# Mutations in a minibinder against a DUF86 domain-containing protein

The target is a bacterial DUF86 domain-containing protein.

Target sequence: MTEKGKKYLSDILMAIDLIENFIADTTDFDLYQKDLKTQSAVERQLVIIGEALNKLKQTESDLSIQNDKQIIGFRNRLVHAYDSIDNAIVWVIVKRHLLELKKEIRELSN

Starting binder sequence: MKKKLTPEEKEDRKIAKSLYNSIRKKYGLGESEELYDFVLSFIQSPSFGAYEEFLEKLSHIIN

In silico complex, binder last:
Amino acid sequence: MTEKGKKYLSDILMAIDLIENFIADTTDFDLYQKDLKTQSAVERQLVIIGEALNKLKQTESDLSIQNDKQIIGFRNRLVHAYDSIDNAIVWVIVKRHLLELKKEIRELSN
Amino acid sequence: MKKKLTPEEKEDRKIAKSLYNSIRKKYGLGESEELYDFVLSFIQSPSFGAYEEFLEKLSHIIN
Repeated sequence: MTEKGKKYLSDILMAIDLIENFIADTTDFDLYQKDLKTQSAVERQLVIIGEALNKLKQTESDLSIQNDKQIIGFRNRLVHAYDSIDNAIVWVIVKRHLLELKKEIRELSN
Repeated sequence: MKKKLTPEEKEDRKIAKSLYNSIRKKYGLGESEELYDFVLSFIQSPSFGAYEEFLEKLSHIIN
């Protein structure tokens, strides 16, 4: 794996860790829904994840990452969507769906 | 079959109710058990990719 590829893997893991830190005290969706500051911070990290993943794929063209197109596509929706993504969808992604990505990126970083 | 809900399953239903009501308000839809069940299945999906399929299928429901 190239040095740039290792950097992008590290960027993705760091962004996931930041999201986990940001929501550490956000114990349920009701709290998240009212916390616009945390929502903004989480969404910024999801944008970083999508961008880093896109660059990782460009650098490591043979690398297979599950749902990579959907992760990159979600970043595009966060950046460009006229209507914002519903915060319930974001909450589900960070609470339930990022774990699979984190595991996969860690395995590639071995 | 009725079964005891775990704390996670209770949270899932809370999130689903919020998203379901948000969708109904946005598109002017009435109550729909089918829509609620559809939203709940997305909430409970294990895959990051589920949101894309959810949004695509939702567009067909709201036509």

All structures and outcomes reported here are computed predictions, not measurements.

## 1. p.Phe48Pro

Binder Phe48, in helix 3, rests against target Ile71, Phe74, Ile93, His97 and Leu98. The p.Phe48Pro variant loses much of its predicted affinity, and the starting design remains the running best. No reliable binding arrangement emerges. Proline probably fills this largely hydrophobic site poorly and may also distort the backbone.

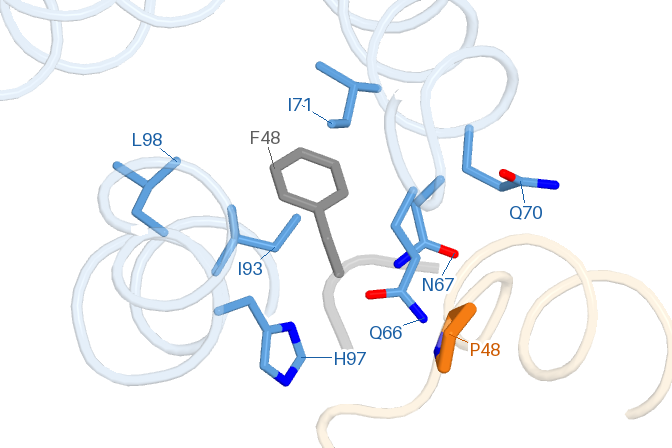
The p.Phe48Pro mutation overlaid on the earlier pose, with the old side chain gray, the new one orange and target residues, including Ile71, Ile93 and Leu98, blue. Dashes in these pictures mark polar contacts in a single prediction; the text goes by what most predictions agree on, which may be fewer bonds.

## 2. p.Asp12Glu and p.Phe48Glu

Binder Asp12, in helix 1, forms a salt bridge with target Arg96, while Phe48 occupies the hydrophobic site. With both mutations in place, predicted binding is far weaker than for the running best. The candidate cannot be placed confidently. Burying a charge at position 48 seems costlier than lengthening an acid at position 12, although the effects are not separated.

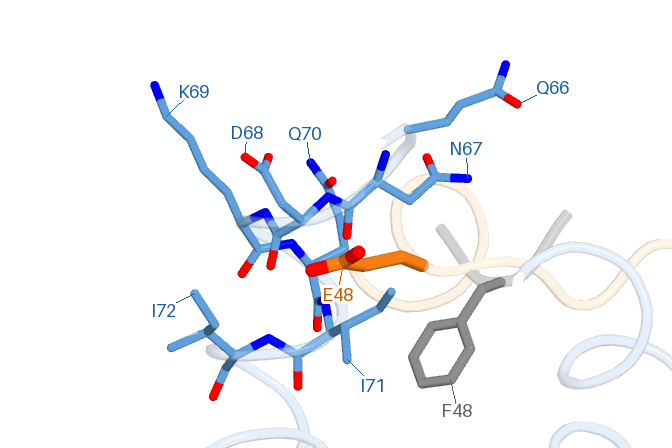
The p.Phe48Glu mutation overlaid on the earlier pose, near target Asn67, Gln70 and Ile71.

## 3. p.Ile15Trp and p.Gly49Tyr

Binder Ile15, in helix 1, contacts target Phe29, Trp91 and Val92; Gly49, in helix 3, grazes target Asn67 and Gln70. As a variant of the running best, this candidate is predicted to be a far weaker binder. Its position on the target is uncertain. Either large ring could crowd the interface.

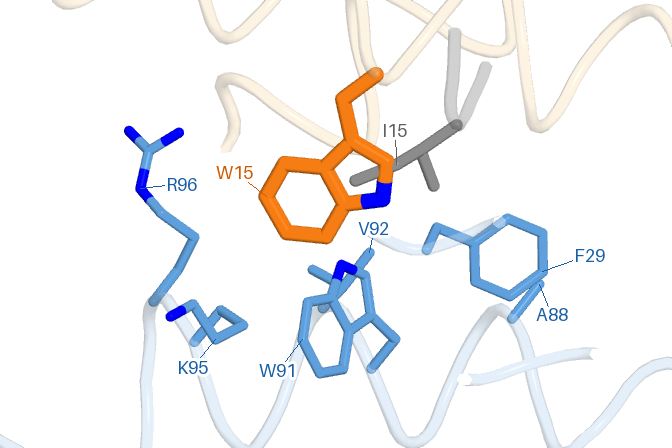
The p.Ile15Trp mutation with target Phe29, Trp91 and Val92.

## 4. p.Ser18Met and p.Pro46Asn

Binder Ser18, in helix 1, touches target Phe29 and hydrogen-bonds to Gln33. Binder Pro46, in the loop before helix 3, only brushes target His97 and Glu100. The mutations leave a stronger predicted binder, which becomes the running best.

Met18 lies against target Phe29 and Ala88, and Asn46 hydrogen-bonds to target Arg96. Binder Ile23 and Lys26 also reach target Ile85, although Leu19 leaves target Ala88. Added packing, the polar loop contact or both may account for the gain.

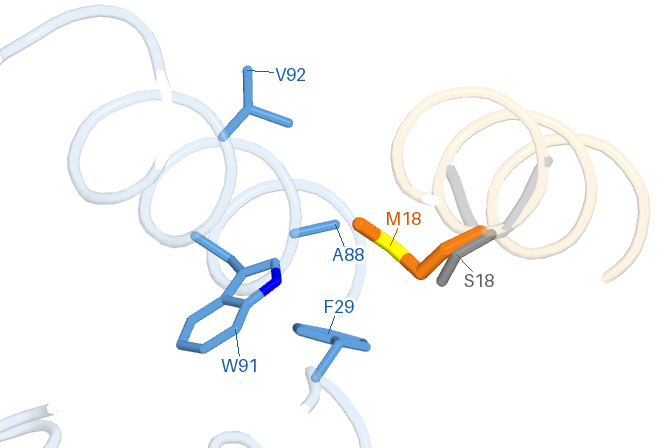
The p.Ser18Met mutation near target Phe29 and Ala88, with the old binder overlaid on the new pose.

## 5. p.Tyr51Leu

Binder Tyr51, in helix 3, lies against target Gln70 and Phe74 and hydrogen-bonds to their backbone. As a result of p.Tyr51Leu, much predicted affinity is lost. Leucine contacts target Phe74 and Ile93 but cannot make those hydrogen bonds, and binder Phe42 and Ile43 lose backbone bonds to target His97. Hydrophobic contact alone appears insufficient here.

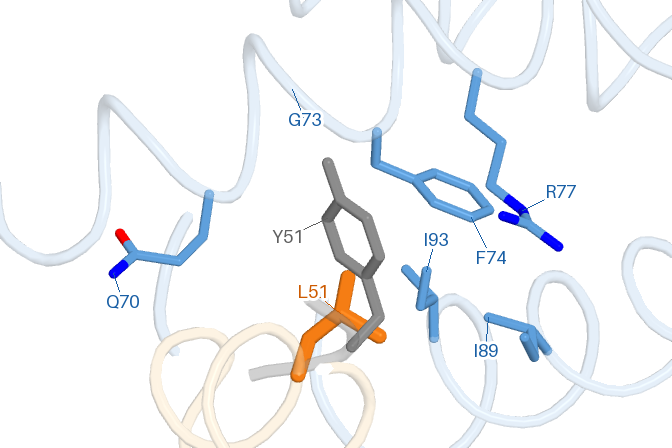
The p.Tyr51Leu mutation with target Gln70, Phe74 and Ile93.

## 6. p.Ile43Val

Binder Ile43, in helix 2, touches target Val92 and makes a backbone hydrogen bond to His97. The predicted effect of p.Ile43Val is that binding gets stronger, and the mutation is carried forward.

Valine keeps both interactions, while binder Asp12, Ile15 and Leu19 gain packing against target Arg96, Val92 and Ile89, respectively. The smaller side chain may let helix 1 settle closer.

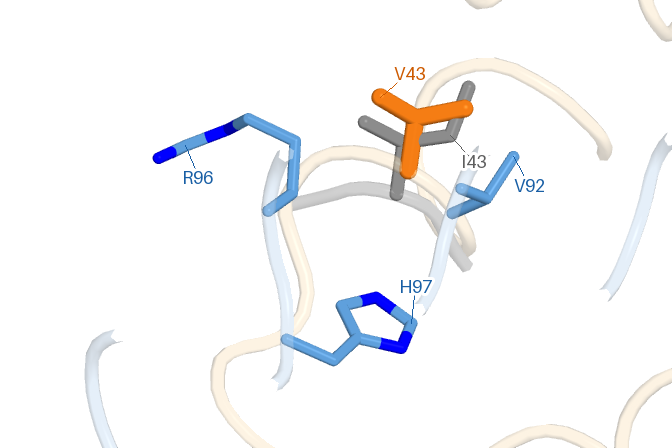
The p.Ile43Val mutation with target Val92, Arg96 and His97.

## 7. p.Met18Ser and p.Asn46Lys

In the running best, Met18 contacts target Phe29, and Asn46 now only skims target Glu100. The double variant gains predicted affinity and becomes the running best.

The restored Ser18 still touches Phe29, while Lys46 sits near target Arg96, a normally unfavorable pairing of like charges. Binder Glu8 gains a backbone hydrogen bond to Arg96 and Ile15 reaches target Lys95, but some packing on Arg96 disappears. The contacts do not clearly explain the gain.

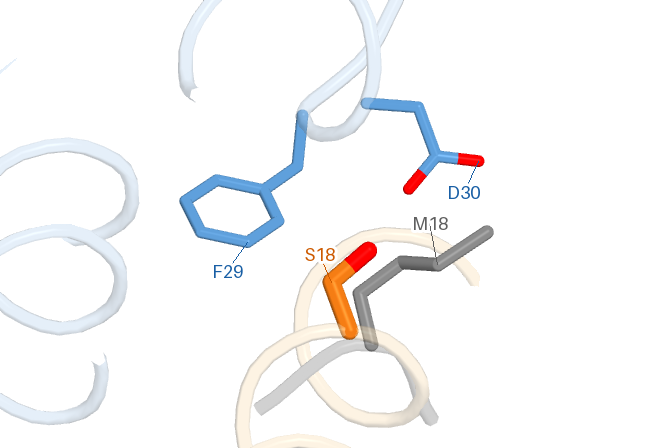
The p.Met18Ser mutation with target Phe29 and Asp30.

## 8. p.Gly49Tyr

Binder Gly49 makes only glancing contact with target Asn67 and Gln70. With p.Gly49Tyr in place, computed binding is far weaker than for the running best.

Tyrosine reaches target Gln66 and Ile71 and hydrogen-bonds to Glu104. However, binder Ser47 and Tyr51 lose hydrogen bonds to target Asn67 and Gln70, and Phe48 leaves target Leu46. The new ring seems to gain its contacts at its neighbors' expense.

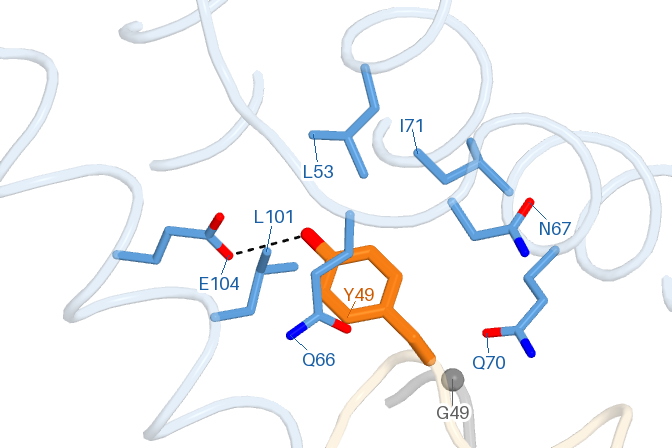
The p.Gly49Tyr mutation with target Gln66, Ile71 and Glu104.

## 9. p.Phe42Leu and p.Gly49Asn

Binder Phe42, in helix 2, rests on target Val92 and His97, with a backbone hydrogen bond to the latter; Gly49 lies just beside target Asn67 and Gln70. As a variant of the running best, this candidate is a far weaker predicted binder. No dependable complex is obtained. Lost aromatic packing, crowding at position 49 or both could be responsible.

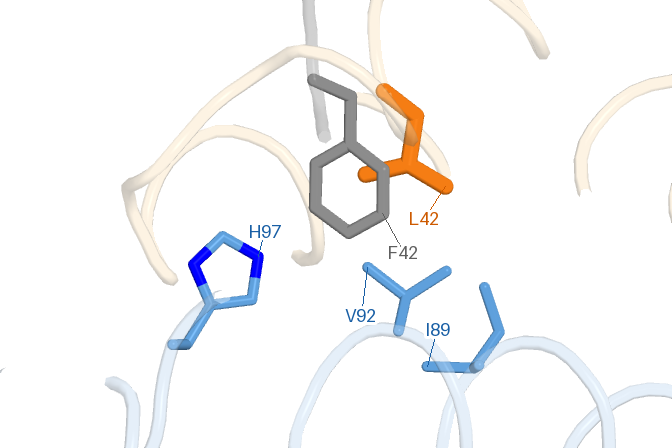
The p.Phe42Leu mutation with target Ile89, Val92 and His97.

## 10. p.Phe48Asn and p.Tyr51Phe

Binder Phe48 now sits among target Leu46, Ile71, Phe74, Ile93 and Leu98, and Tyr51 bonds to the target backbone at Gln70 and Phe74. The mutations leave a far weaker binder in the prediction.

Asn48 touches target Lys69 instead, and binder Ser47 loses its hydrogen bonds. Phe51 contacts target Gly73, Phe74 and Ile89 but lacks the bonding hydroxyl. Both mutations plausibly contribute.

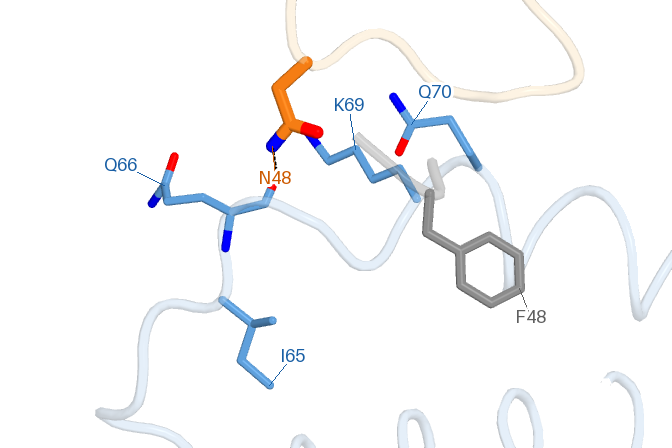
The p.Phe48Asn mutation near target Lys69 and Gln70, with the old binder overlaid on the new pose.

## 11. p.Tyr27Lys

Binder Tyr27, in helix 1, leans on target Ile85. As a result of p.Tyr27Lys, predicted affinity is neither appreciably gained nor lost, and the running best keeps tyrosine. Lys27 finds no stable partner, and binder Ile23 and Lys26 also leave Ile85. Lys26 switches its salt bridge from target Asp83 to Asp86, which may compensate.

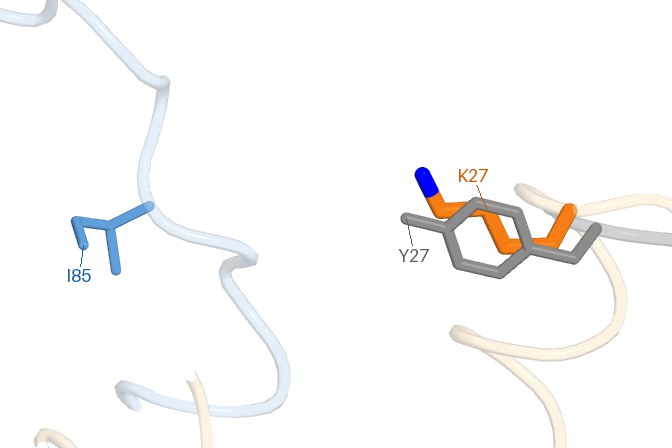
The p.Tyr27Lys mutation with target Ile85.

## 12. p.Phe48Ala

Binder Phe48 fills the site around target Ile71, Phe74 and Ile93. The expected effect of p.Phe48Ala is that binding gets far weaker. Alanine touches only target Lys69, and binder Ser47 loses its bonds to target Asn67 and His97. Since alanine suits helices, the loss probably reflects the missing ring more than backbone strain.

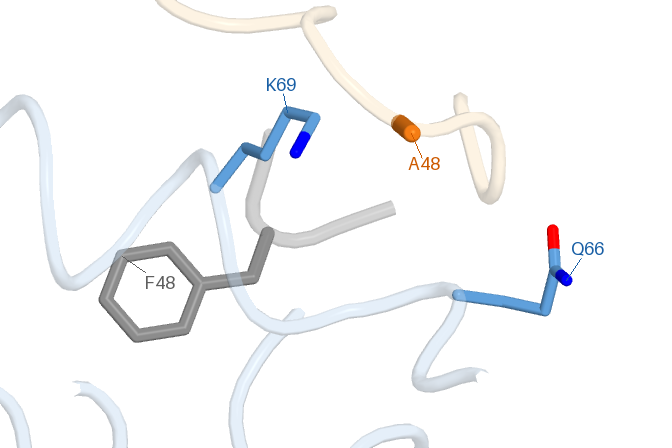
The p.Phe48Ala mutation near target Gln66 and Lys69, with the old binder overlaid on the new pose.

## 13. p.Lys26Leu

Binder Lys26, in helix 1, forms a salt bridge with target Asp83 and touches Ile85. The p.Lys26Leu variant loses predicted affinity. Leucine keeps the Ile85 contact but cannot pair with an acid, and binder Leu19 leaves target Ile89. The positive charge therefore appears useful.

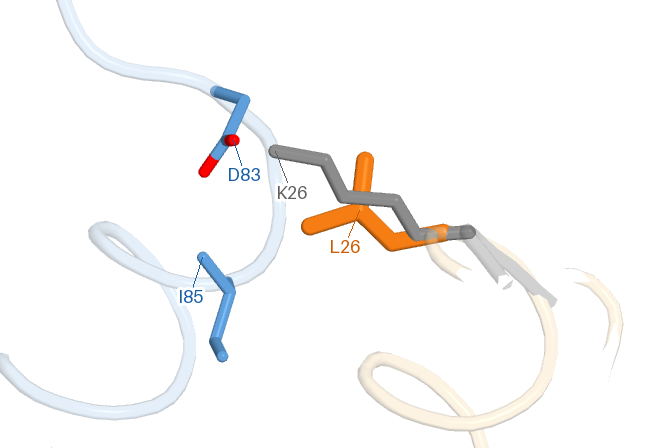
The p.Lys26Leu mutation with target Asp83 and Ile85.

## 14. p.Phe48Pro

This mutation returns in the current running best, where Phe48 contacts target Leu46, Ile71, Phe74, Ile93 and Leu98. With proline in place, modelled binding is far weaker. The binder shifts, Pro48 makes only a backbone hydrogen bond to target Gln70, and Ile15 leaves target Val92 and Lys95. This suggests that the ring helps position the whole binder.

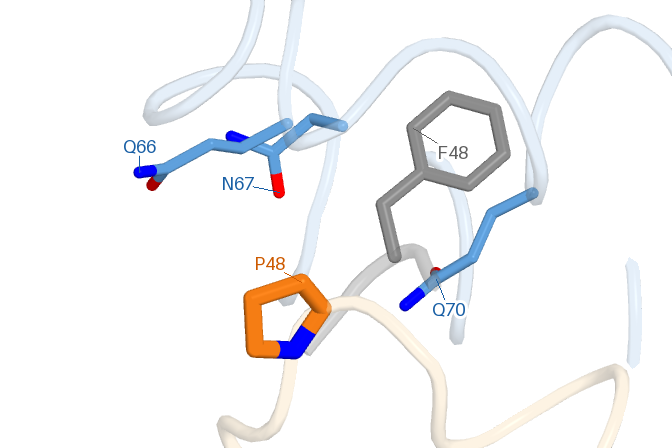
The p.Phe48Pro mutation near target Gln66, Asn67 and Gln70, with the old binder overlaid on the new pose.

## 15. p.Glu8Asn and p.Tyr27Phe

In binder helix 1, Glu8 makes a salt bridge and a backbone hydrogen bond to target Arg96, while Tyr27 touches target Ile85. As a variant of the running best, this candidate is predicted to bind about equally well and is not retained. Asn8 scarcely reaches Arg96, and Phe27 stays on Ile85. The Glu8 bridge seems dispensable, perhaps because binder Asp12 also pairs with Arg96.

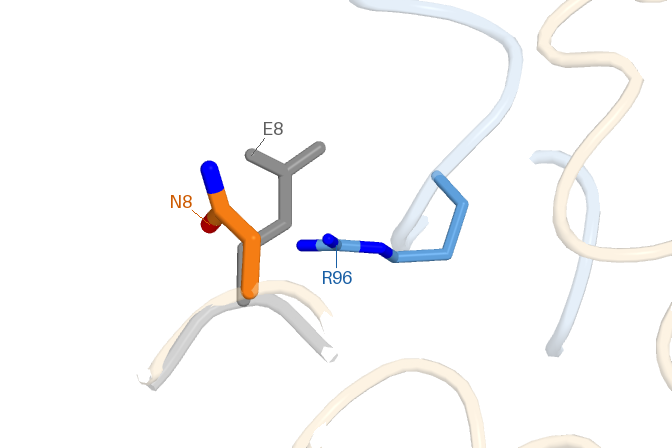
The p.Glu8Asn mutation with target Arg96.

## 16. p.Phe42Thr and p.Lys46Tyr

Binder Phe42 lies on target Val92 and His97, and Lys46 is close to target Arg96. The mutations leave a far weaker predicted binder. Tyr46 contacts and hydrogen-bonds to Arg96 and His97, whereas Thr42 has no lasting contact. Losing the Phe42 ring may outweigh the new interactions, although neither mutation is tested alone.

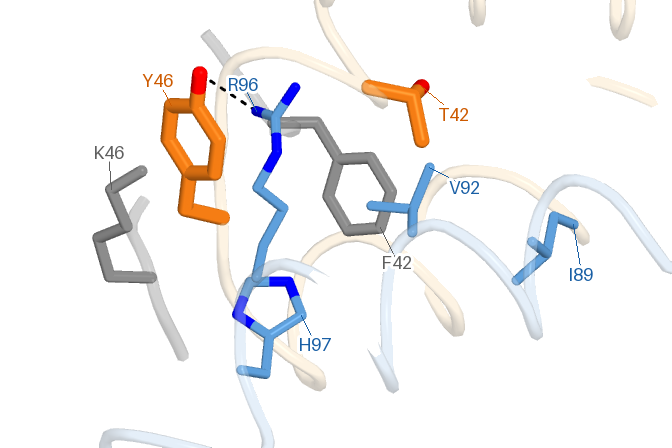
The p.Phe42Thr and p.Lys46Tyr mutations with target Val92, Arg96 and His97.

## The final design and what the target favors

Candidate 7 is the overall best. It differs from the start by p.Ile43Val and p.Pro46Lys, and is predicted to bind far better, with a confidently modelled interface.

Final binder sequence: MKKKLTPEEKEDRKIAKSLYNSIRKKYGLGESEELYDFVLSFVQSKSFGAYEEFLEKLSHIIN

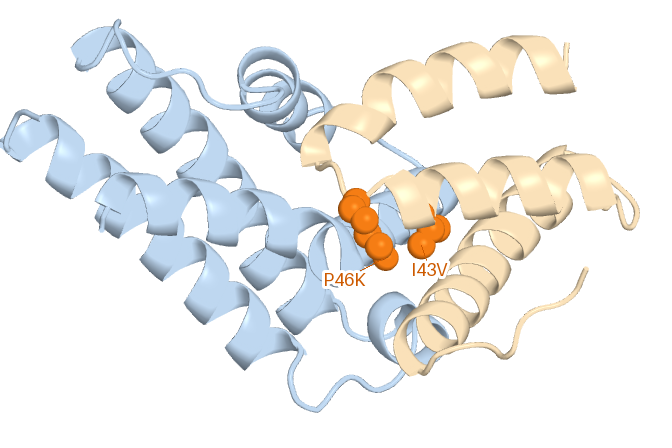
The final complex, with the target pale blue, the binder pale orange and the changed side chains, Val43 and Lys46, as orange spheres.

The predictions most consistently favor phenylalanine at binder position 48, among target Leu46, Ile71, Phe74, Ile93 and Leu98. Beside it they favor Tyr51, which combines packing with hydrogen bonds to the target backbone, and Gly49, which seems to leave room for the bonds of Ser47 and Tyr51. Against target Val92 and His97, they prefer valine to isoleucine at position 43 and probably an aromatic ring at 42, although Phe42 is changed only in double mutants.

Along binder helix 1, the preferred design keeps hydrophobic Ile15 and Leu19, an acid near target Arg96, and a positive charge at position 26 near target Asp83. Positions 8 and 27 tolerate the changes tried, and the separate contribution of Lys46 is unresolved.

The predictions argue against proline, small or polar residues at 48, bulk at 49, and leucine at 26 or 51. New contacts appear to help little when they displace those around Phe48 and Tyr51.